The target is an FBD domain-containing protein from Panagrolaimus sp. JU765.

Target sequence: MEIVSKLNHLKFCYISNHLPSEKLLKFVDAFPKLPMLTLHGKMDDELLKLLASKSSTSNPLKGLMLRPFSGFSIDAVERFFKRATFVHKSSIVLKINATLSEVEEMFKRIDKFEVILLEQEETEVKMKLKKLDEEIFITFATLLNL

Starting antibody Fv, numbered sequentially along each chain: VH: QVQLQESGPGLVKPSETLSLTCTVSGFKNDDGFVHWVRQAPGKGLEWLGVINSAGLGPYNTPFTSRLTISVDTSKNQFSLKLSSVTAADTAVYYCAREKGLALAHWGQGTLVTVSS VL: EIVLTQSPDFQSVTPKEKVTITCRASQSVGTMLHWYQQKPDQSPKLLIKHVSKLASGIPSRFSGSGSGTDFTLTINSLEAEDAATYYCQQSFDFFWTFGQGTKLEIK

The predicted pose of the binder on its target:
Amino acid sequence: MEIVSKLNHLKFCYISNHLPSEKLLKFVDAFPKLPMLTLHGKMDDELLKLLASKSSTSNPLKGLMLRPFSGFSIDAVERFFKRATFVHKSSIVLKINATLSEVEEMFKRIDKFEVILLEQEETEVKMKLKKLDEEIFITFATLLNL
Amino acid sequence: QVQLQESGPGLVKPSETLSLTCTVSGFKNDDGFVHWVRQAPGKGLEWLGVINSAGLGPYNTPFTSRLTISVDTSKNQFSLKLSSVTAADTAVYYCAREKGLALAHWGQGTLVTVSS
Amino acid sequence: EIVLTQSPDFQSVTPKEKVTITCRASQSVGTMLHWYQQKPDQSPKLLIKHVSKLASGIPSRFSGSGSGTDFTLTINSLEAEDAATYYCQQSFDFFWTFGQGTKLEIK
Repeated sequence: MEIVSKLNHLKFCYISNHLPSEKLLKFVDAFPKLPMLTLHGKMDDELLKLLASKSSTSNPLKGLMLRPFSGFSIDAVERFFKRATFVHKSSIVLKINATLSEVEEMFKRIDKFEVILLEQEETEVKMKLKKLDEEIFITFATLLNL
Repeated sequence: QVQLQESGPGLVKPSETLSLTCTVSGFKNDDGFVHWVRQAPGKGLEWLGVINSAGLGPYNTPFTSRLTISVDTSKNQFSLKLSSVTAADTAVYYCAREKGLALAHWGQGTLVTVSS
Repeated sequence: EIVLTQSPDFQSVTPKEKVTITCRASQSVGTMLHWYQQKPDQSPKLLIKHVSKLASGIPSRFSGSGSGTDFTLTINSLEAEDAATYYCQQSFDFFWTFGQGTKLEIK
């Protein structure tokens, strides 16, 4: 497990995890505020649930880059976007085990965001999400499993 | 239309901090990733790290303690700082913009020489 | 760290001949393998992305193939302006890496 942080506060946390997911969850849960997290390797859907639950209007998410080996399930991603709190101009990058159609249908079911497809190239998709009735924009990028 | 230009001092003394700026133009509200890559004279390309406008992205692991990559979105500027430099850090430094997991646009590069 | 090993390191070639450069990855990178061309005193230029897709403005004499760990760049009917150093690069991992480069010279 590799962690990078700066003086004063955690501005950027990078984790390359090969430990069991339960230990990763305990490590992440120990930070009361974790607005920026980059994580590659072994993790599961419970990480998304934890991160959403830790977010709030007083502690919104600013940046996540989460690339599990097999990708998150579409159901877990749906619950994440329904619950999480974001700052304006936040950036969310997820590897998802789903098709583009399933992601688009997910955002229709959530019905909290206006969705703008910015770019698609191979398995990489970028979207801008405008939270309805608010001036909050989220850049969402996903790596899809084919 | 996308253009990147590196700038900074060409000469840095050993043990000091190398500081570079990449100015990006030709796009707006683009949340793309900007990478830093260096090339020692006569050598190959070495990836240093990446950042987007939100400040998200990893650095190359063994010298991440010396490397800081940052962004000023109001000026469309990306910065690289490398502390405690030695002659081994003499290189041409490039910034490059990612599109589709490939480096589609590159700056012209700037040579930084570490010398007493 | 994923190591990319190119072959050959250097090749002197005759115009109009076919040139093949290989790139071998220390572990699978799927199709997240890209090729760059760098001419003397110039920045690298994206040549081929995702194994086989030509970047914008790249002549059709360039092609790429392979998957997993073994990849090939082919220049069909080499031209004088193709004298350059060629690099493969993987974007499968968080930590991107380049091959060591293959320098082509024209005889």

All structures and effects on binding here come from a prediction model, so they are plausible guesses rather than measurements.

## Variant 1: VL F92Y

Q: What does adding a hydroxyl in CDR-L3, through VL F92Y, do?

A: Computed binding stays about the same. VL Phe92 makes a backbone hydrogen bond to target Arg67, while the tyrosine has no lasting contact with the target. Losing that bond apparently costs little, and the starting design stays in place.

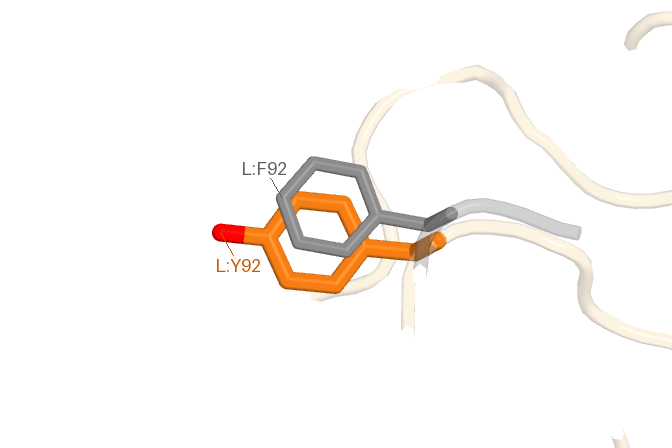
VL F92Y is shown with the old side chain gray and the new one orange; target residues, blue in close-ups, are too distant to appear here. Throughout, dashed lines are the polar contacts of just the one model drawn; the description keeps to bonds found in a majority of the models.

## Variant 2: VH L56Y

Q: How does VH L56Y, an aromatic ring in place of a CDR-H2 leucine, fare?

A: Computed binding goes down sharply. VH Leu56 rests against target Met36, Gly63, Leu64 and Met65, a largely nonpolar patch of strands. With tyrosine, the antibody cannot be placed reliably. The patch probably suits leucine better than a longer, rigid ring with a polar tip.

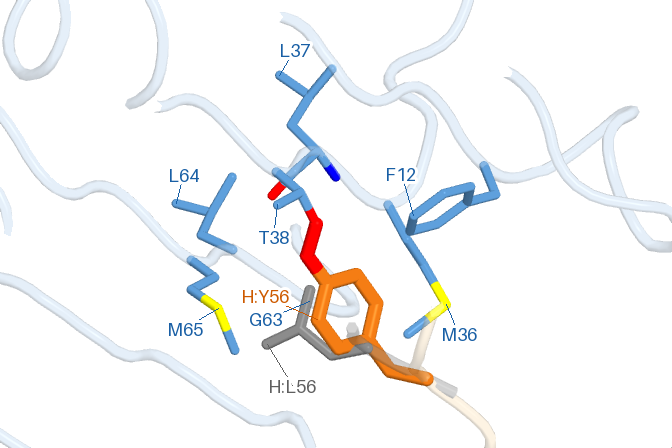
VH L56Y is shown with target Met36, Gly63, Leu64 and Met65.

## Variant 3: VH G55F and VL F94Y

Q: What happens when VH G55F in CDR-H2 joins VL F94Y in CDR-L3?

A: This is a far poorer predicted binder. VH Gly55 only grazes target Phe12 and Met36, whereas VL Phe94 lies against target Tyr14, Thr38, Leu39, His40, Met65 and Arg67. The variant has no dependable bound structure, and this result alone cannot separate the swaps.

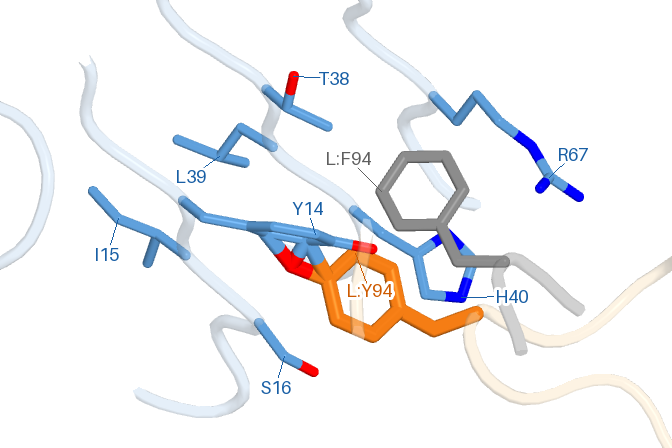
VL F94Y appears beside target Tyr14, Thr38, His40 and Arg67.

## Variant 4: VL F94Y

Q: And what does VL F94Y do by itself?

A: Computed binding is essentially unchanged, so the swap is not kept. Tyrosine retains the phenylalanine's packing and adds hydrogen bonds to the backbone of target Leu39, Met65 and Arg67. VH Leu67 also gains a backbone hydrogen bond to target Lys6. The new bonds may merely repay the cost of taking polar groups out of water.

This points to VH G55F as the likely problem in variant 3, perhaps because the loop needs glycine's small size or flexibility.

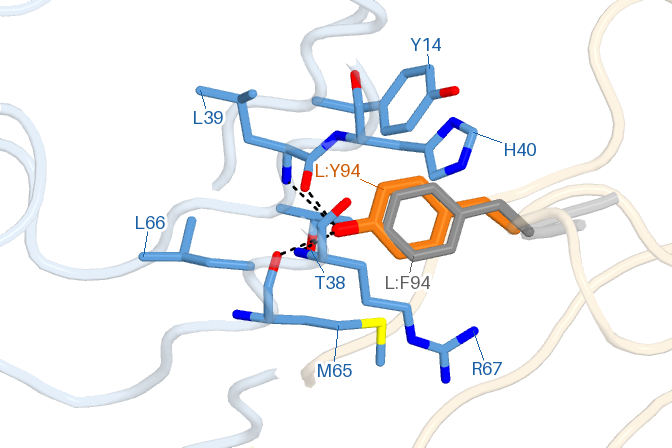
VL F94Y is drawn with target Tyr14, Leu39, Met65 and Arg67.

## Variant 5: VH L56T and VL K49H

Q: What comes of pairing VH L56T with the framework swap VL K49H?

A: Computed binding goes down steeply. Threonine is shorter and more polar than the leucine facing target Met36 and Leu64. Histidine, mostly neutral, is unlikely to preserve the salt bridge from VL Lys49 to target Glu121. Either change could matter, and the modelled complex is too uncertain to show new contacts.

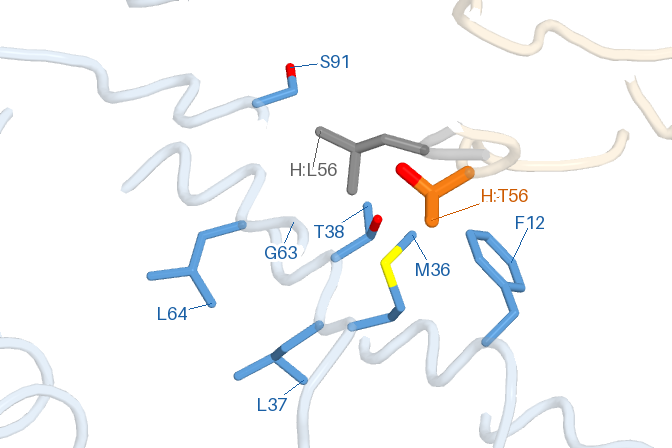
VH L56T is laid onto the earlier design's pose, near target Met36, Gly63 and Leu64.

## Variant 6: VH N29Q and VH L56W

Q: How does the design respond to VH N29Q in CDR-H1 together with VH L56W?

A: It becomes a much poorer predicted binder, with no trustworthy placement on the target. VH Asn29 only brushes target Lys128, and glutamine keeps its amide chemistry. Bulky tryptophan on the target's Met36 patch is the likelier culprit, given the tyrosine result there, but it is not tested alone.

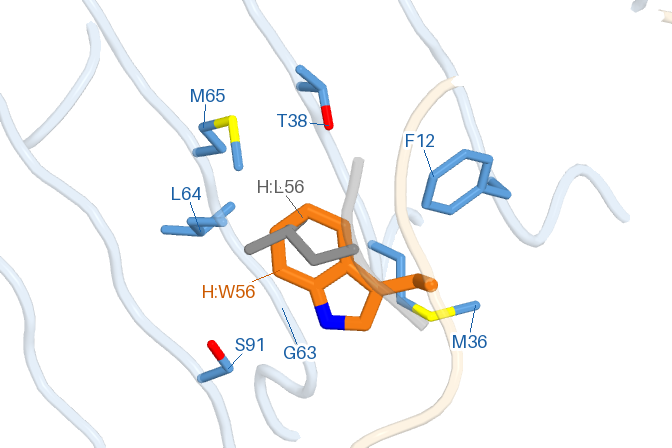
VH L56W is shown among target Phe12, Met36, Leu64 and Met65.

## Variant 7: VH L56V and VH G57W

Q: What about the neighbouring CDR-H2 swaps VH L56V and VH G57W?

A: Computed binding goes far down, and the bound arrangement is unclear. Valine is nonpolar but may fall short of the patch that leucine covers. Tryptophan may crowd the spot where VH Gly57 skims target Phe12 and Thr38. Neither can be blamed separately, and the start remains the best design so far.

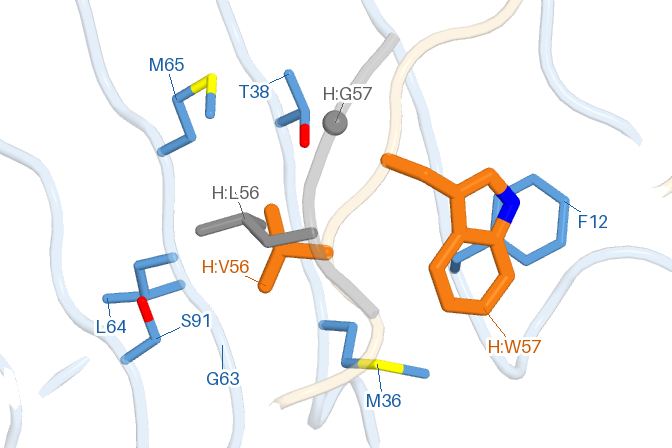
VH L56V and VH G57W appear with target Phe12, Met36, Thr38 and Met65.

## Variant 8: VH A54K

Q: What is the effect of a positive charge in CDR-H2, from VH A54K?

A: The result is a far poorer predicted binder. VH Ala54 lightly touches target Met36, Lys62, Lys89 and Ser91. No reliable complex emerges with lysine, but its length could crowd this spot, and the target's lysines could repel it.

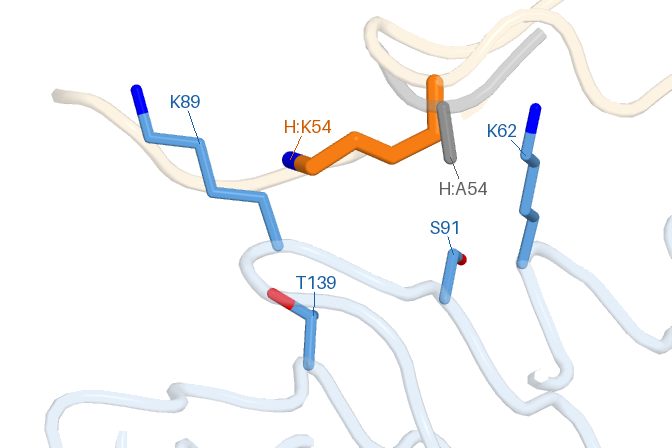
VH A54K is drawn near target Lys62, Lys89 and Ser91.

## Variant 9: VH D31Y and VH G100S

Q: How do VH D31Y in CDR-H1 and VH G100S in CDR-H3 fare together?

A: Computed binding goes up, making this the best design so far. VH Asp31 packs against and hydrogen-bonds to target Thr139, while the tyrosine instead meets target Phe137. VH Ser100 keeps glycine's backbone hydrogen bond to target Glu124. Aromatic packing may help, as may a less floppy CDR-H3, but the credit cannot be divided. Both swaps carry forward.

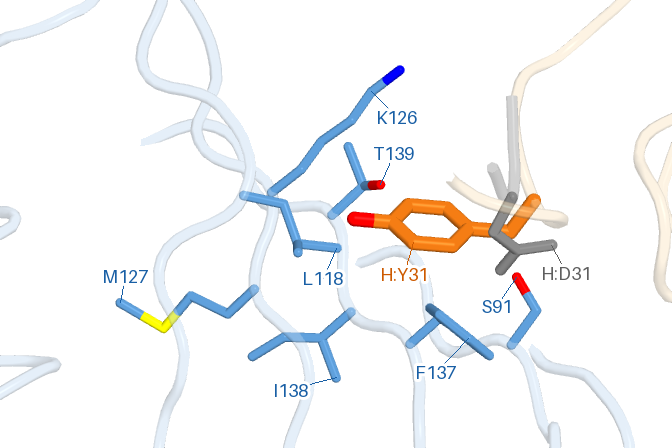
VH D31Y is shown with target Lys126, Phe137 and Thr139.

## Variant 10: VL S91G and VL D93Y

Q: On this new background, what do VL S91G and VL D93Y in CDR-L3 do?

A: Computed binding holds about level, and neither swap is kept. The backbone hydrogen bond from VL position 91 to target Arg67 survives, as it needs no side chain. VL Asp93 hardly reaches target His40 and Arg67, whereas tyrosine settles against that histidine. The added contact brings no evident net gain.

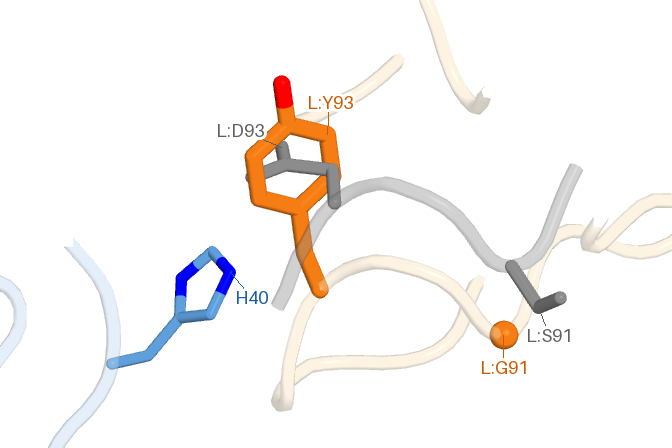
VL D93Y and VL S91G appear with target His40.

## Variant 11: VH G32D and VH A54L

Q: What follows from VH G32D in CDR-H1 plus VH A54L in CDR-H2?

A: Computed binding goes down by a wide margin. Where VH Gly32 grazes target Lys126, aspartate forms a salt bridge. VH Leu54 presses on target Ser90 and Ser91, replacing alanine's faint contacts, and VH Tyr31 gains packing with target Ala141. These contacts do not explain the drop. Lost glycine flexibility or extra bulk at VH position 54 might, but neither is isolated.

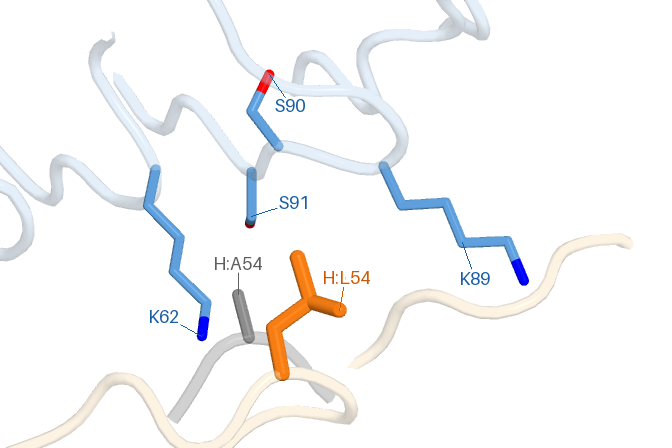
VH A54L is drawn with target Lys62, Lys89, Ser90 and Ser91.

## Variant 12: VH G57P

Q: What does a proline in CDR-H2, from VH G57P, do?

A: It makes a poorer predicted binder than the best design so far. VH Gly57 brushes target Phe12, and proline touches target Met36 and Thr38 just as lightly. With so little contact involved, the cost may lie in proline restricting the backbone next to VH Leu56.

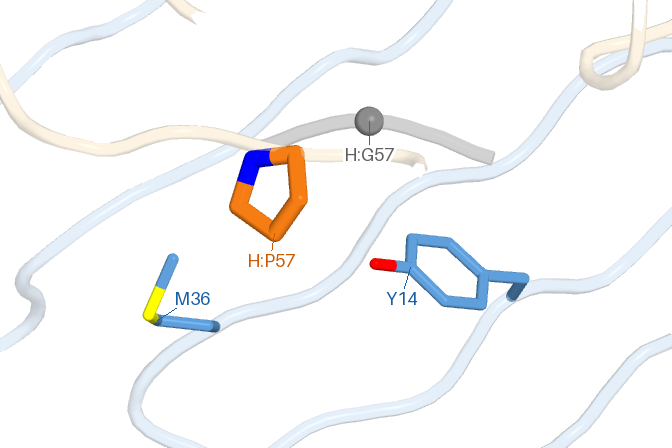
VH G57P is shown near target Tyr14 and Met36.

## Variant 13: VH G57P and VH K99R

Q: What if VH G57P comes with VH K99R in CDR-H3?

A: Against the best design so far, computed binding goes down. Proline now packs against target Thr38 and Met65. Arginine preserves lysine's salt bridges to target Glu119 and Glu121 and its packing against the latter, while VH Ser100 gains a hydrogen bond to target Glu121. The proline's penalty probably persists, and exchanging one positive side chain for another does not offset it.

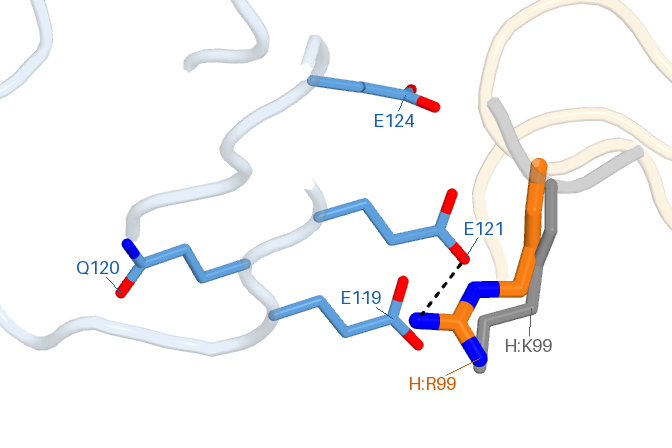
VH K99R appears with target Glu119, Glu121 and Glu124.

## Variant 14: VL F94L

Q: How does VL F94L, trading a CDR-L3 ring for a branched side chain, turn out?

A: This is a better predicted binder, and the swap is kept. In the design from variant 9, VL Phe94 packs against just Thr38 and His40 of the target. Leucine does the same, while VL Phe95 loses its packing with target Tyr14. The contacts leave the gain unexplained, though the smaller nonpolar side chain may fit more easily.

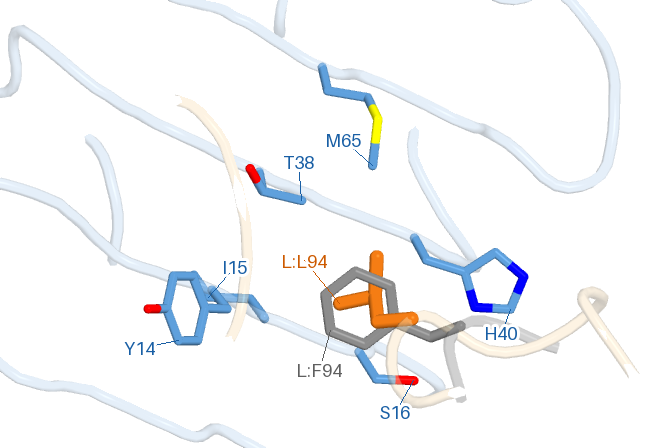
VL F94L is drawn with target Tyr14, Thr38 and His40.

## The final design

The overall best carries VH D31Y, VH G100S and VL F94L. It is a far better predicted binder than the start, with an interface modelled at moderate confidence.

Final sequence: VH: QVQLQESGPGLVKPSETLSLTCTVSGFKNDYGFVHWVRQAPGKGLEWLGVINSAGLGPYNTPFTSRLTISVDTSKNQFSLKLSSVTAADTAVYYCAREKSLALAHWGQGTLVTVSS VL: EIVLTQSPDFQSVTPKEKVTITCRASQSVGTMLHWYQQKPDQSPKLLIKHVSKLASGIPSRFSGSGSGTDFTLTINSLEAEDAATYYCQQSFDLFWTFGQGTKLEIK

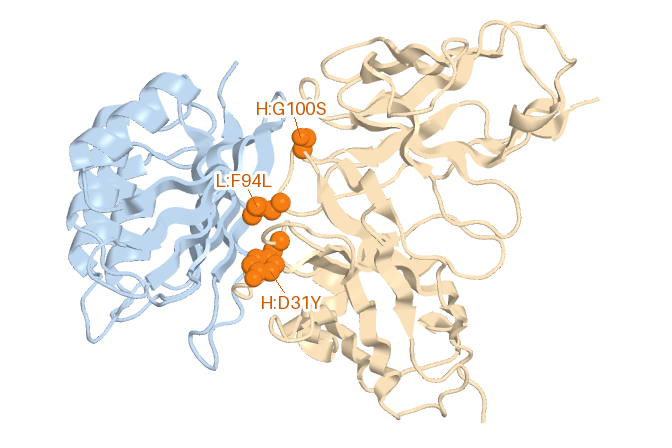
The whole final complex shows the target in pale blue, the binder in pale orange and the changed side chains as orange spheres.

## What this target wants

The predictions favor nonpolar packing across the target's strands: VH Leu56 on target Met36, Gly63 and Leu64, VH Phe33 on target Met65 and Val93, and VL Leu94 on target Thr38 and His40. VL Phe92 adds packing with target His40 and Phe69. VH Tyr31 and VH Ser100 are favored as a pair, although the tyrosine's contact with target Phe137 does not persist in the final model.

Positive side chains suit the target's acidic stretch, with VH Arg97, VH Lys99 and VL Lys53 pairing with target Glu119, Glu121 and Glu122, respectively. VH Asn52 hydrogen-bonds to target Ser91. Backbone hydrogen bonds link VH Ser100 to target Glu124, and VL Ser91 and VL Phe92 to target Arg67.

The main thing to avoid is disturbing CDR-H2. Every variant that alters VH positions 54 to 57 lowers computed binding, though several carry other swaps too. There the predictions favor a small alanine at 54, glycines at 55 and 57, and leucine at 56.